Student: How does an antibody hold a site where greasy side chains lie among charged ones and exposed strand backbone? The target is a T9SS type A sorting domain-containing protein from Emticicia sp. CRIBPO.

Target sequence: DYSKTETILIDAQSIQWVSLYPNPVTDYFALKADESMVIRRVDIYDQKGNLVLSTQEKPFTRINVEKLNAGIYQVKVTGNEGEISIQRMVKK

Starting antibody Fv: VH: QVQLQQSGSEMARPGASVKLPCKASGDLLNNNIFHWVKQRHGHGPEWIGNIILQKDNINYAEKFKNKVTLTVDRSSRTVYMHLSRLTSEDSAVYYCTRHDQDTYMDYWGQGTSLTVSS VL: DILMTQTPLSLPVSLGDQASISCRSSQNLYLFLIGNKLEWYLQRPGQSPKLLIYKASNRASGVPDRFSGSGSGTDFTLKISRVEAEDLGIYYCFQTFDYPYTFGGGTKLEIK

A model of the two together, with the target as the first chain:
Amino acid sequence: DYSKTETILIDAQSIQWVSLYPNPVTDYFALKADESMVIRRVDIYDQKGNLVLSTQEKPFTRINVEKLNAGIYQVKVTGNEGEISIQRMVKK
Amino acid sequence: QVQLQQSGSEMARPGASVKLPCKASGDLLNNNIFHWVKQRHGHGPEWIGNIILQKDNINYAEKFKNKVTLTVDRSSRTVYMHLSRLTSEDSAVYYCTRHDQDTYMDYWGQGTSLTVSS
Amino acid sequence: DILMTQTPLSLPVSLGDQASISCRSSQNLYLFLIGNKLEWYLQRPGQSPKLLIYKASNRASGVPDRFSGSGSGTDFTLKISRVEAEDLGIYYCFQTFDYPYTFGGGTKLEIK
């Protein structure tokens, strides 16, 4: 299903250099990066792949998702050096 | 079926400000994103910023953060781009565009031609 | 910023020819579970851009099947199997992977 390029990127984007909590989330979640990593941007996509929120407002310890519908979301976390981690978020 | 109405031409002096409207003919849908694009004569287009309607989340290209302010007025179905401290470098056509993320239908205004001259 | 490089800058053709336009990005544009964040646009003289291809390979509604997009990651191609007069204009690739979103420099498709 995936090209060799896509497979390499999927592996890199699956590396968990950031933790997302709480999960499931009701109103707010936090991100905690490994000590050597700095978060630059967070983008949230719904299950259809629609972009529903983008933010670069620091600190990333209280990201407001109150107005998102309940469901499953993919959270793209971008680091200062271009690192990508994709985290699954369950919104209640 | 959704049409975006922009003003056709705007004239301004250097140092002034201008507010460019983009009025939608249909309801503003939460899955839509509005973008603004600058295109100087003889040049390619340049992305300015967007409004993600889910939470009216506004984002800017760094180059434009101190030049542009985007707002949305849901009651009038109008998105605005405010340009400040105008110079001749701001003379361009400014497009608003509306993207539906479910259908991938793109709607573009016909553009506002802004001329900044003394 | 993600740099988008298009080649050629100008592509002279005869009507009925096949045309091929290349776009390279300075970063990978593939996002897991979402796809390639790459679009192609055509801008005819005096007109707004028109979306042709989204997610690198999907034709937008109403776009003829003579247009096809391919590629993934950093290298993308737009092909037109038989050029018609209405296809003339400037083609732009556009990435939506990371802010600021950026266009390529353009490829002008014109008659020999």
């Amino acid at each position: 299903d995936y090209s060799k390029t896509e497979t390499i990127l999927i592996d890199a984007q699956s590396i968990q250099w950031v933790s997302l909590y709480p999960n499931p989330v009701t109103d707010y979640f936090a991100l905690k990066a490994d000590e050597s990593m700095v978060i630059r941007r967070v983008d949230i996509y719904d299950q259809k792949g629609n972009l529903v929120l983008s933010t670069q407002e620091k600190p990333f310890t209280r990201i407001n998702v109150e107005k998102l519908n309940a469901g499953i979301y993919q959270v793209k976390v971008t680091g200062n050096e271009g690192e990508i981690s994709i985290q699954r978020m369950v919104k209640k | 079926q959704v049409q975006l109405q922009q003003s056709g031409s705007e004239m301004a002096r250097p140092g002034a400000s201008v507010k460019l409207p983009c009025k939608a003919s249909g309801d503003l849908l939460n899955n839509n994103i509005f973008h603004w694009v600058k295109q100087r004569h003889g040049h390619g287009p340049e992305w300015i910023g967007n409004i993600i309607l889910q939470k009216d989340n506004i984002n800017y290209a760094e180059k434009f953060k101190n030049k542009v302010t985007l707002t949305v007025d849901r009651s009038s179905r109008t998105v605005y781009m405010h340009l400040s401290r105008l110079t001749s470098e701001d003379s361009a056509v400014y497009y608003c565009t509306r993207h539906d993320q479910d259908t991938y239908m793109d709607y573009w205004g016909q553009g506002t031609s802004l001329t900044v001259s003394s | 910023d993600i740099l988008m490089t298009q080649t050629p800058l100008s592509l002279p053709v005869s009507l009925g020819d096949q045309a091929s336009i290349s776009c390279r990005s300075s970063q990978n544009l593939y996002l897991f579970l979402i796809g390639n964040k790459l679009e192609w646009y055509l801008q005819r003289p005096g007109q707004s851009p028109k979306l042709l291809i989204y997610k690198a390979s999907n034709r937008a509604s109403g776009v003829p099947d003579r247009f096809s997009g391919s590629g993934s990651g950093t290298d993308f191609t737009l092909k037109i199997s038989r050029v018609e007069a209405e296809d003339l204009g400037i083609y732009y690739c556009f990435q939506t992977f990371d802010y600021p979103y950026t266009f390529g420099g353009g490829t002008k498709l014109e008659i020999k």

Tutor: It has to cover nonpolar surface while giving polar groups suitable partners. Every structure and verdict here comes from computation, and no affinity is measured. Numbering is sequential along each chain, and residues without a heavy-chain or light-chain label are the target's.

Student: Step 1 is heavy-chain N57Y, in CDR-H2. The asparagine hydrogen-bonds to the backbone of S54. What does tyrosine do?

Tutor: The variant is predicted to bind far worse than the start, which remains the running best. No reliable binding arrangement emerges. A bulky ring probably cannot reproduce the short amide's bond to the strand.

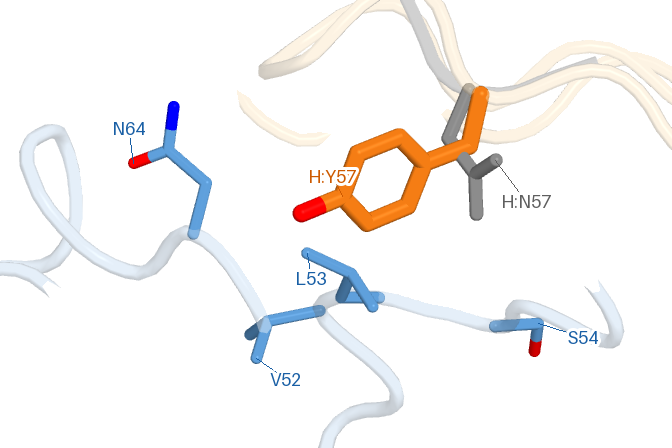
Heavy-chain N57Y overlaid on the earlier pose near L53 and S54, with the old side chain gray, the new one orange and target residues blue. Here and below, any dashes link polar atoms that lie close in one sampled model; some don't hold up in repeat predictions, and the text doesn't count them.

Student: Step 2 is light-chain L31Y, in CDR-L1, where leucine rests against Y45, K76 and I86.

Tutor: Predicted binding is far worse, and the antibody finds no convincing placement. Leucine seems to suit the space among these strand residues, which a longer, rigid ring may overfill.

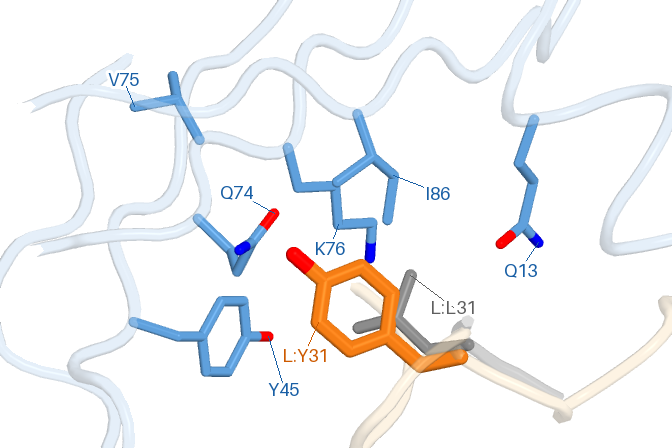
Light-chain L31Y overlaid on the earlier pose near Y45, K76 and I86.

Student: Step 3 replaces that same leucine with proline, light-chain L31P.

Tutor: This too is predicted to bind far worse, with no dependable pose. Proline has less reach and constrains the backbone. Together with tyrosine, it suggests that the spot needs leucine's shape as well as its greasiness.

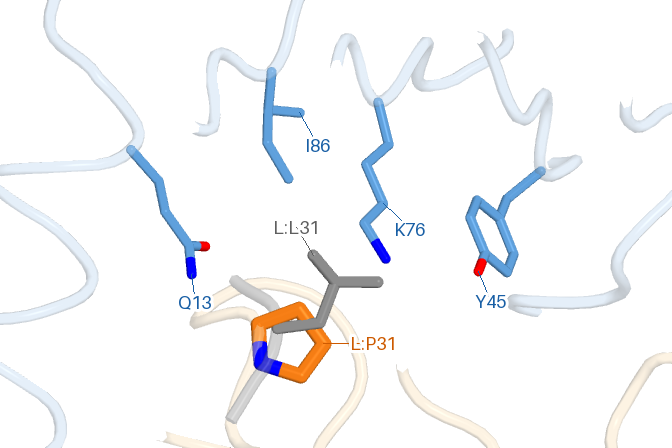
Light-chain L31P overlaid on the earlier pose near Y45, K76 and I86.

Student: Step 4 is light-chain Y99T, in CDR-L3. The tyrosine lies against R41 and S54 and hydrogen-bonds to S54.

Tutor: It is predicted to bind worse. Threonine touches and hydrogen-bonds to R41 but leaves S54, while light-chain K55 gains a bond to the backbone of K48. Heavy-chain contacts with L51 and V52 drop away, so the cost may lie in a disturbed fit elsewhere.

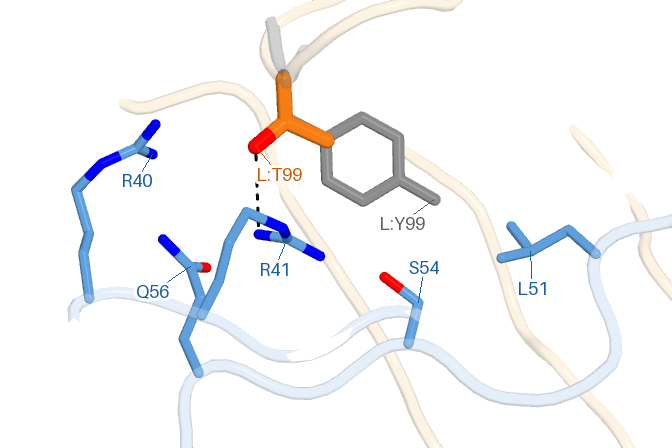
Light-chain Y99T with R41 and S54.

Student: Step 5 is heavy-chain N57Q, lengthening the amide that bonds to the S54 backbone.

Tutor: The prediction is for far worse binding. Glutamine only grazes S54, the pose shifts, and heavy-chain I52 loses V52. Since tyrosine also fares badly, the backbone bond likely calls for a short side chain.

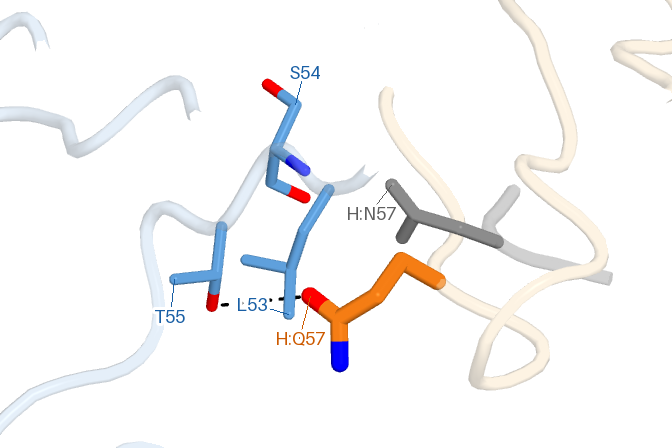
Heavy-chain N57Q with L53, S54 and T55.

Student: Step 6 is light-chain Y30Q. This CDR-L1 ring touches Y2 and the helical E6, L9 and I10, and its backbone bonds to Q13.

Tutor: Predicted binding stays about the same, so the start is still the running best. Glutamine keeps L9 and the backbone bond, although the other ring contacts and some neighboring ones disappear. The ring apparently contributes less than its footprint suggests.

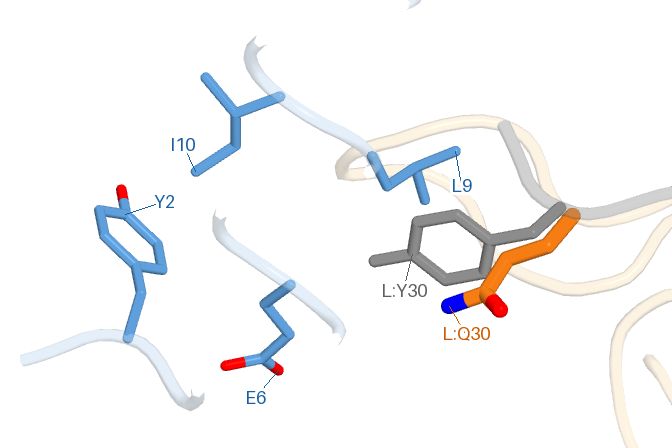
Light-chain Y30Q with Y2, E6, L9 and I10.

Student: Step 7 is light-chain F97L, in CDR-L3. Phenylalanine leans on K76 and I84, with a backbone hydrogen bond to K76.

Tutor: The two are predicted to bind about equally, and phenylalanine stays. Leucine gives up the packing, but its backbone bonds to both K76 and R41, and light-chain D98 gains a salt bridge with R41. Those polar gains may offset the loss.

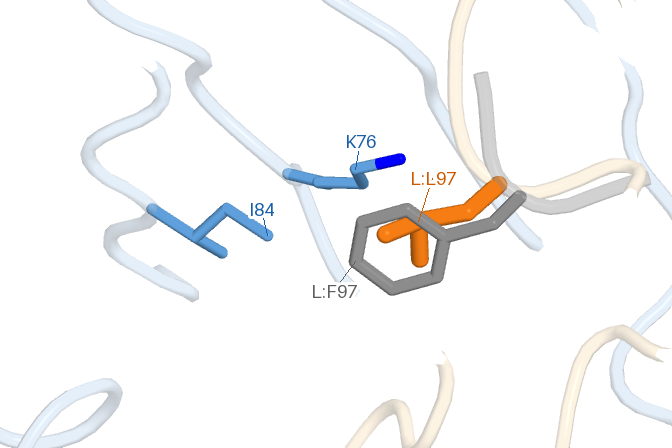
Light-chain F97L with K76 and I84.

Student: Step 8 is heavy-chain Q101F, in CDR-H3. Glutamine sits against N50 and L51 and hydrogen-bonds to the L51 backbone.

Tutor: That variant is predicted to bind worse. Phenylalanine still touches both, and its backbone bonds to N50, but the bond to L51 is gone. Despite new contacts elsewhere, heavy-chain I52 also loses L51 and V52. This loop probably prefers a side chain that can both pack and hydrogen-bond.

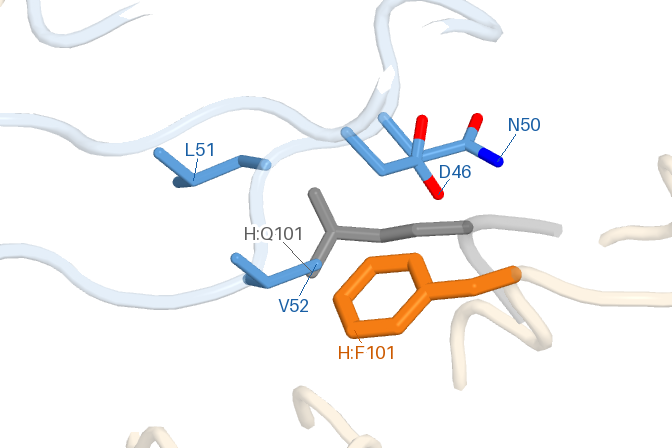
Heavy-chain Q101F near N50, L51 and V52, with the old binder overlaid on the new pose.

Student: Step 9 is heavy-chain I52S, in CDR-H2, where isoleucine covers L51, V52 and L53.

Tutor: It is predicted to bind far worse, and no trustworthy complex forms. A small, polar serine presumably leaves that hydrophobic stretch without adequate cover.

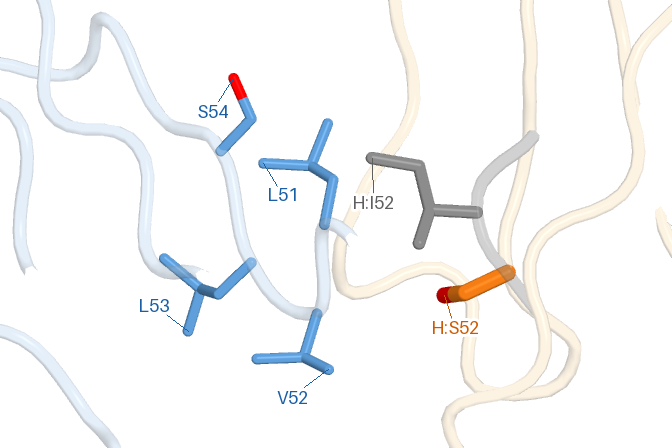
Heavy-chain I52S with L51, V52, L53 and S54.

Student: Step 10 is heavy-chain H99L, in CDR-H3. The histidine has no consistent contact with the target.

Tutor: The mutant is predicted to bind better and becomes the running best. Leucine makes no lasting target contact either, so contacts don't explain the gain. It might help support the loop from within.

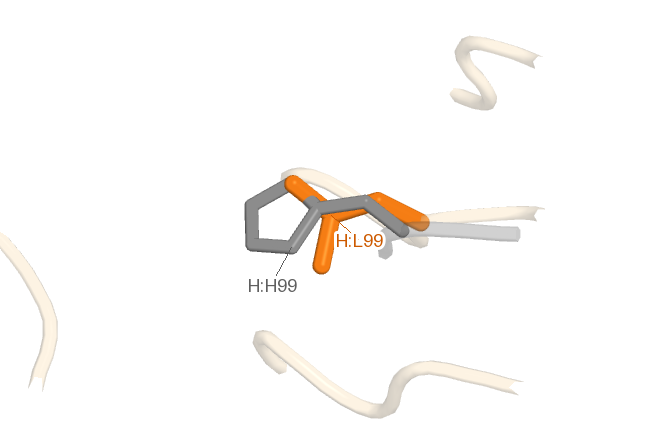
Heavy-chain H99L, with no target residue close enough to draw.

Student: Step 11, on that background, is heavy-chain Q54F. This CDR-H2 glutamine touches V52 and L68 and bonds to the backbone of K67.

Tutor: Binding is predicted to be far worse, with no credible pose. The nonpolar neighbors might seem to invite a ring, but phenylalanine's side chain cannot make that hydrogen bond and may be too bulky.

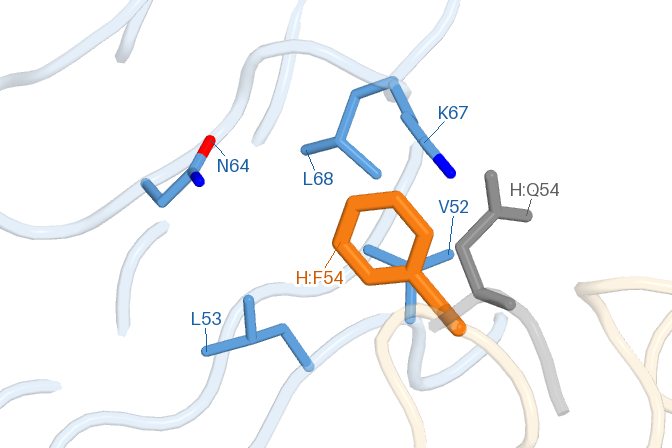
Heavy-chain Q54F overlaid on the earlier pose near V52, K67 and L68.

Student: Step 12 is heavy-chain K55A, next door. In the running best, lysine hydrogen-bonds to the backbone and side chain of N64.

Tutor: Alanine is predicted to bind better and is carried forward. It nestles against L53, and heavy-chain D56 gains a salt bridge with K67, although heavy-chain Q54 loses L68. Removing a positive charge near K67 plausibly helps that pairing form.

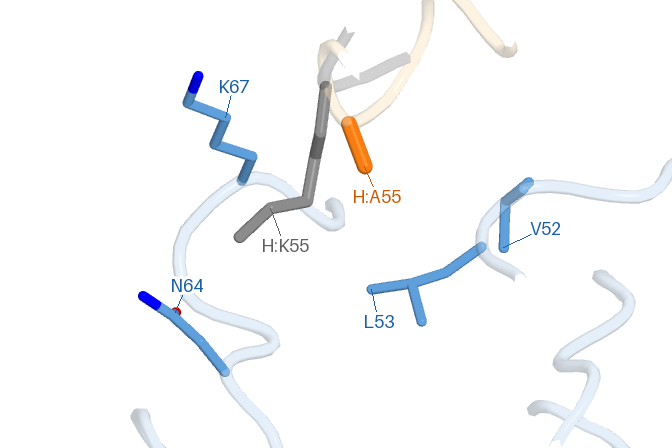
Heavy-chain K55A with L53, N64 and K67.

Student: Step 13 is heavy-chain D56E, changing the aspartate in that salt bridge with K67.

Tutor: Predicted binding is essentially unchanged, so aspartate stays. Glutamate keeps the bridge and also lies along K67, while heavy-chain A55 gains a backbone-to-backbone bond with V52. The flexible lysine seems able to meet an acid of either length.

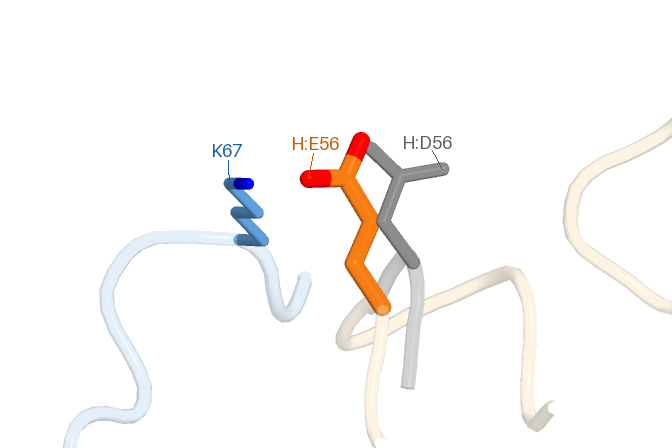
Heavy-chain D56E with K67.

Student: Step 14 is light-chain N28H, in CDR-L1, where asparagine touches L9.

Tutor: It is predicted to bind about as well as the running best and isn't kept. Histidine also touches L9, while light-chain F32 loses its packing against Q13. The larger side chain appears to add nothing useful.

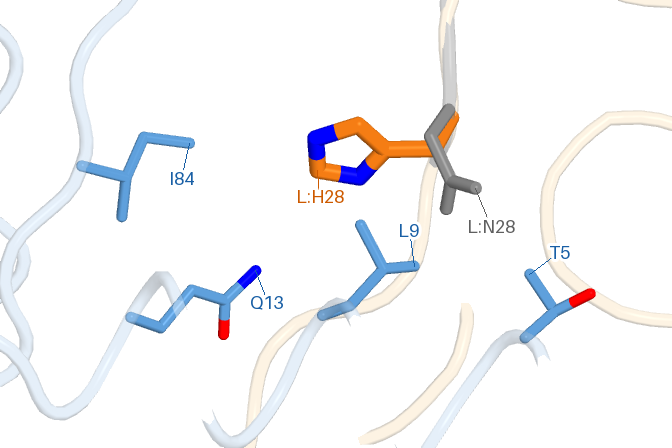
Light-chain N28H with T5, L9 and Q13.

Student: Step 15 puts a nonpolar residue in that asparagine's place beside L9, light-chain N28V.

Tutor: Again predicted binding hardly moves, and asparagine remains. Valine meets L9, and light-chain Y30 loses I10. With amide, ring and branched hydrocarbon all comparable, this contact is probably peripheral.

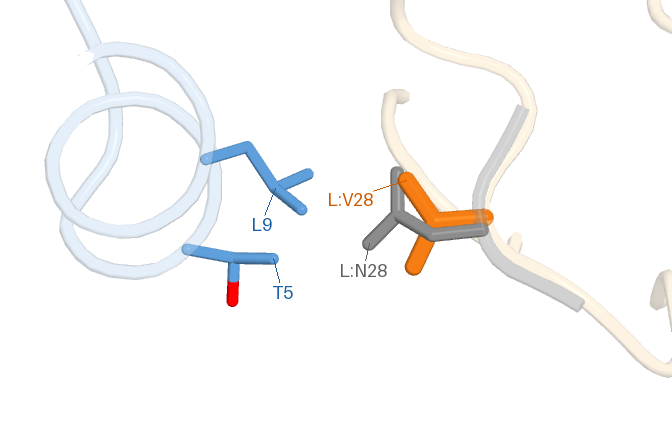
Light-chain N28V with T5 and L9.

Student: Step 16 is light-chain F32P. This CDR-L1 phenylalanine contacts I10 and Q13, and its backbone bonds to Q13.

Tutor: The result is predicted to bind about the same, and the running best stands. Proline touches I86 instead, and light-chain I34 gains G49, while neighbors lose contacts with Y2, E6 and L9. The loop seems able to trade its hold on the helix for other packing.

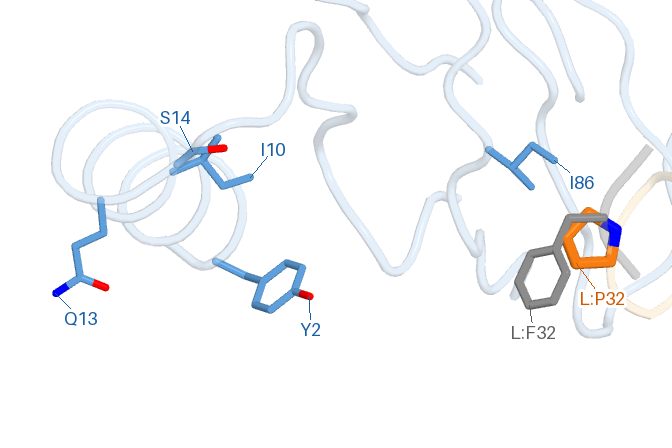
Light-chain F32P with I10, Q13 and I86.

Student: Step 17 is light-chain Y99A, removing the tyrosine that touches R41 and touches and bonds to S54.

Tutor: This is predicted to bind better and becomes the running best. Alanine keeps contact with R41, heavy-chain N59 gains a hydrogen bond to R41, and light-chain I34 meets G49. However, light-chain D98 loses a salt bridge with R41 and sits near the like-charged D43. A methyl may leave room for neighbors to settle in a way that neither tyrosine nor branched threonine allows. Threonine appears on an earlier background, though, so that comparison is imperfect.

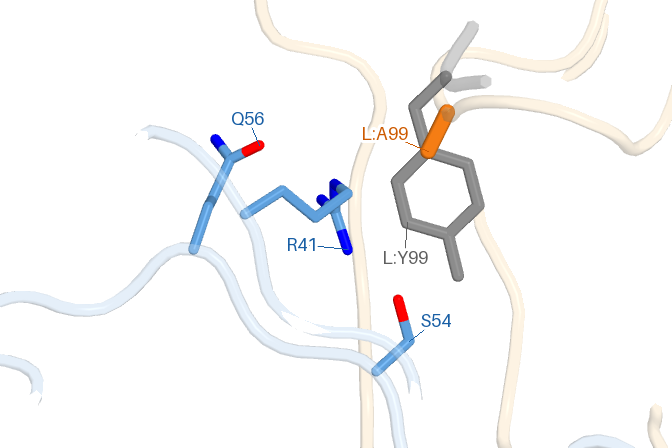
Light-chain Y99A with R41, S54 and Q56.

Student: Which design is best overall?

Tutor: The one carrying heavy-chain H99L, heavy-chain K55A and light-chain Y99A. It is predicted to bind far better than the start, with a confidently modelled interface.

Final sequence: VH: QVQLQQSGSEMARPGASVKLPCKASGDLLNNNIFHWVKQRHGHGPEWIGNIILQADNINYAEKFKNKVTLTVDRSSRTVYMHLSRLTSEDSAVYYCTRLDQDTYMDYWGQGTSLTVSS VL: DILMTQTPLSLPVSLGDQASISCRSSQNLYLFLIGNKLEWYLQRPGQSPKLLIYKASNRASGVPDRFSGSGSGTDFTLKISRVEAEDLGIYYCFQTFDAPYTFGGGTKLEIK

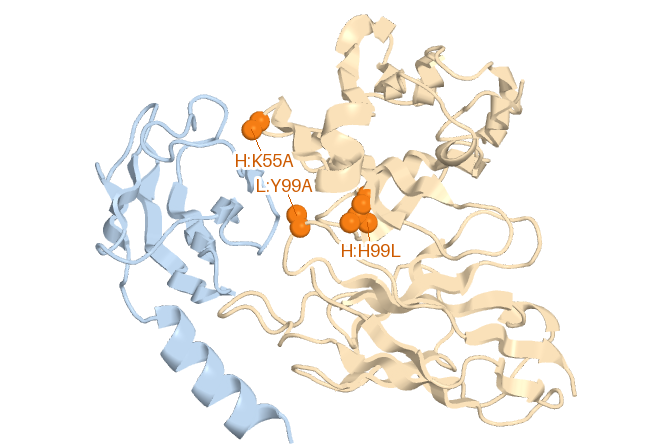
The whole final complex, with the target pale blue, the binder pale orange and side chains that differ from the start as orange spheres.

Student: So what does this target want from a binder?

Tutor: The predictions favor well-fitted aliphatic side chains at heavy-chain I52, over L51 to L53, and light-chain L31, against Y45 and K76. They favor amides that reach target backbone: heavy-chain N57 to S54, heavy-chain Q54 to K67, and heavy-chain Q101 to L51. They also favor alanine at heavy-chain 55 and light-chain 99, and leucine at heavy-chain 99, away from the target.

Either acid serves at heavy-chain 56, facing K67. Heavy-chain D102 pairs with K48 and light-chain D98 with R40, though neither is varied. Light-chain 28, 30, 32 and 97 tolerate the substitutions tried.

The predictions argue against replacing the backbone-binding amides with aromatic rings, lengthening heavy-chain N57, or putting serine at heavy-chain 52. They also disfavor tyrosine or proline at light-chain 31 and threonine at light-chain 99.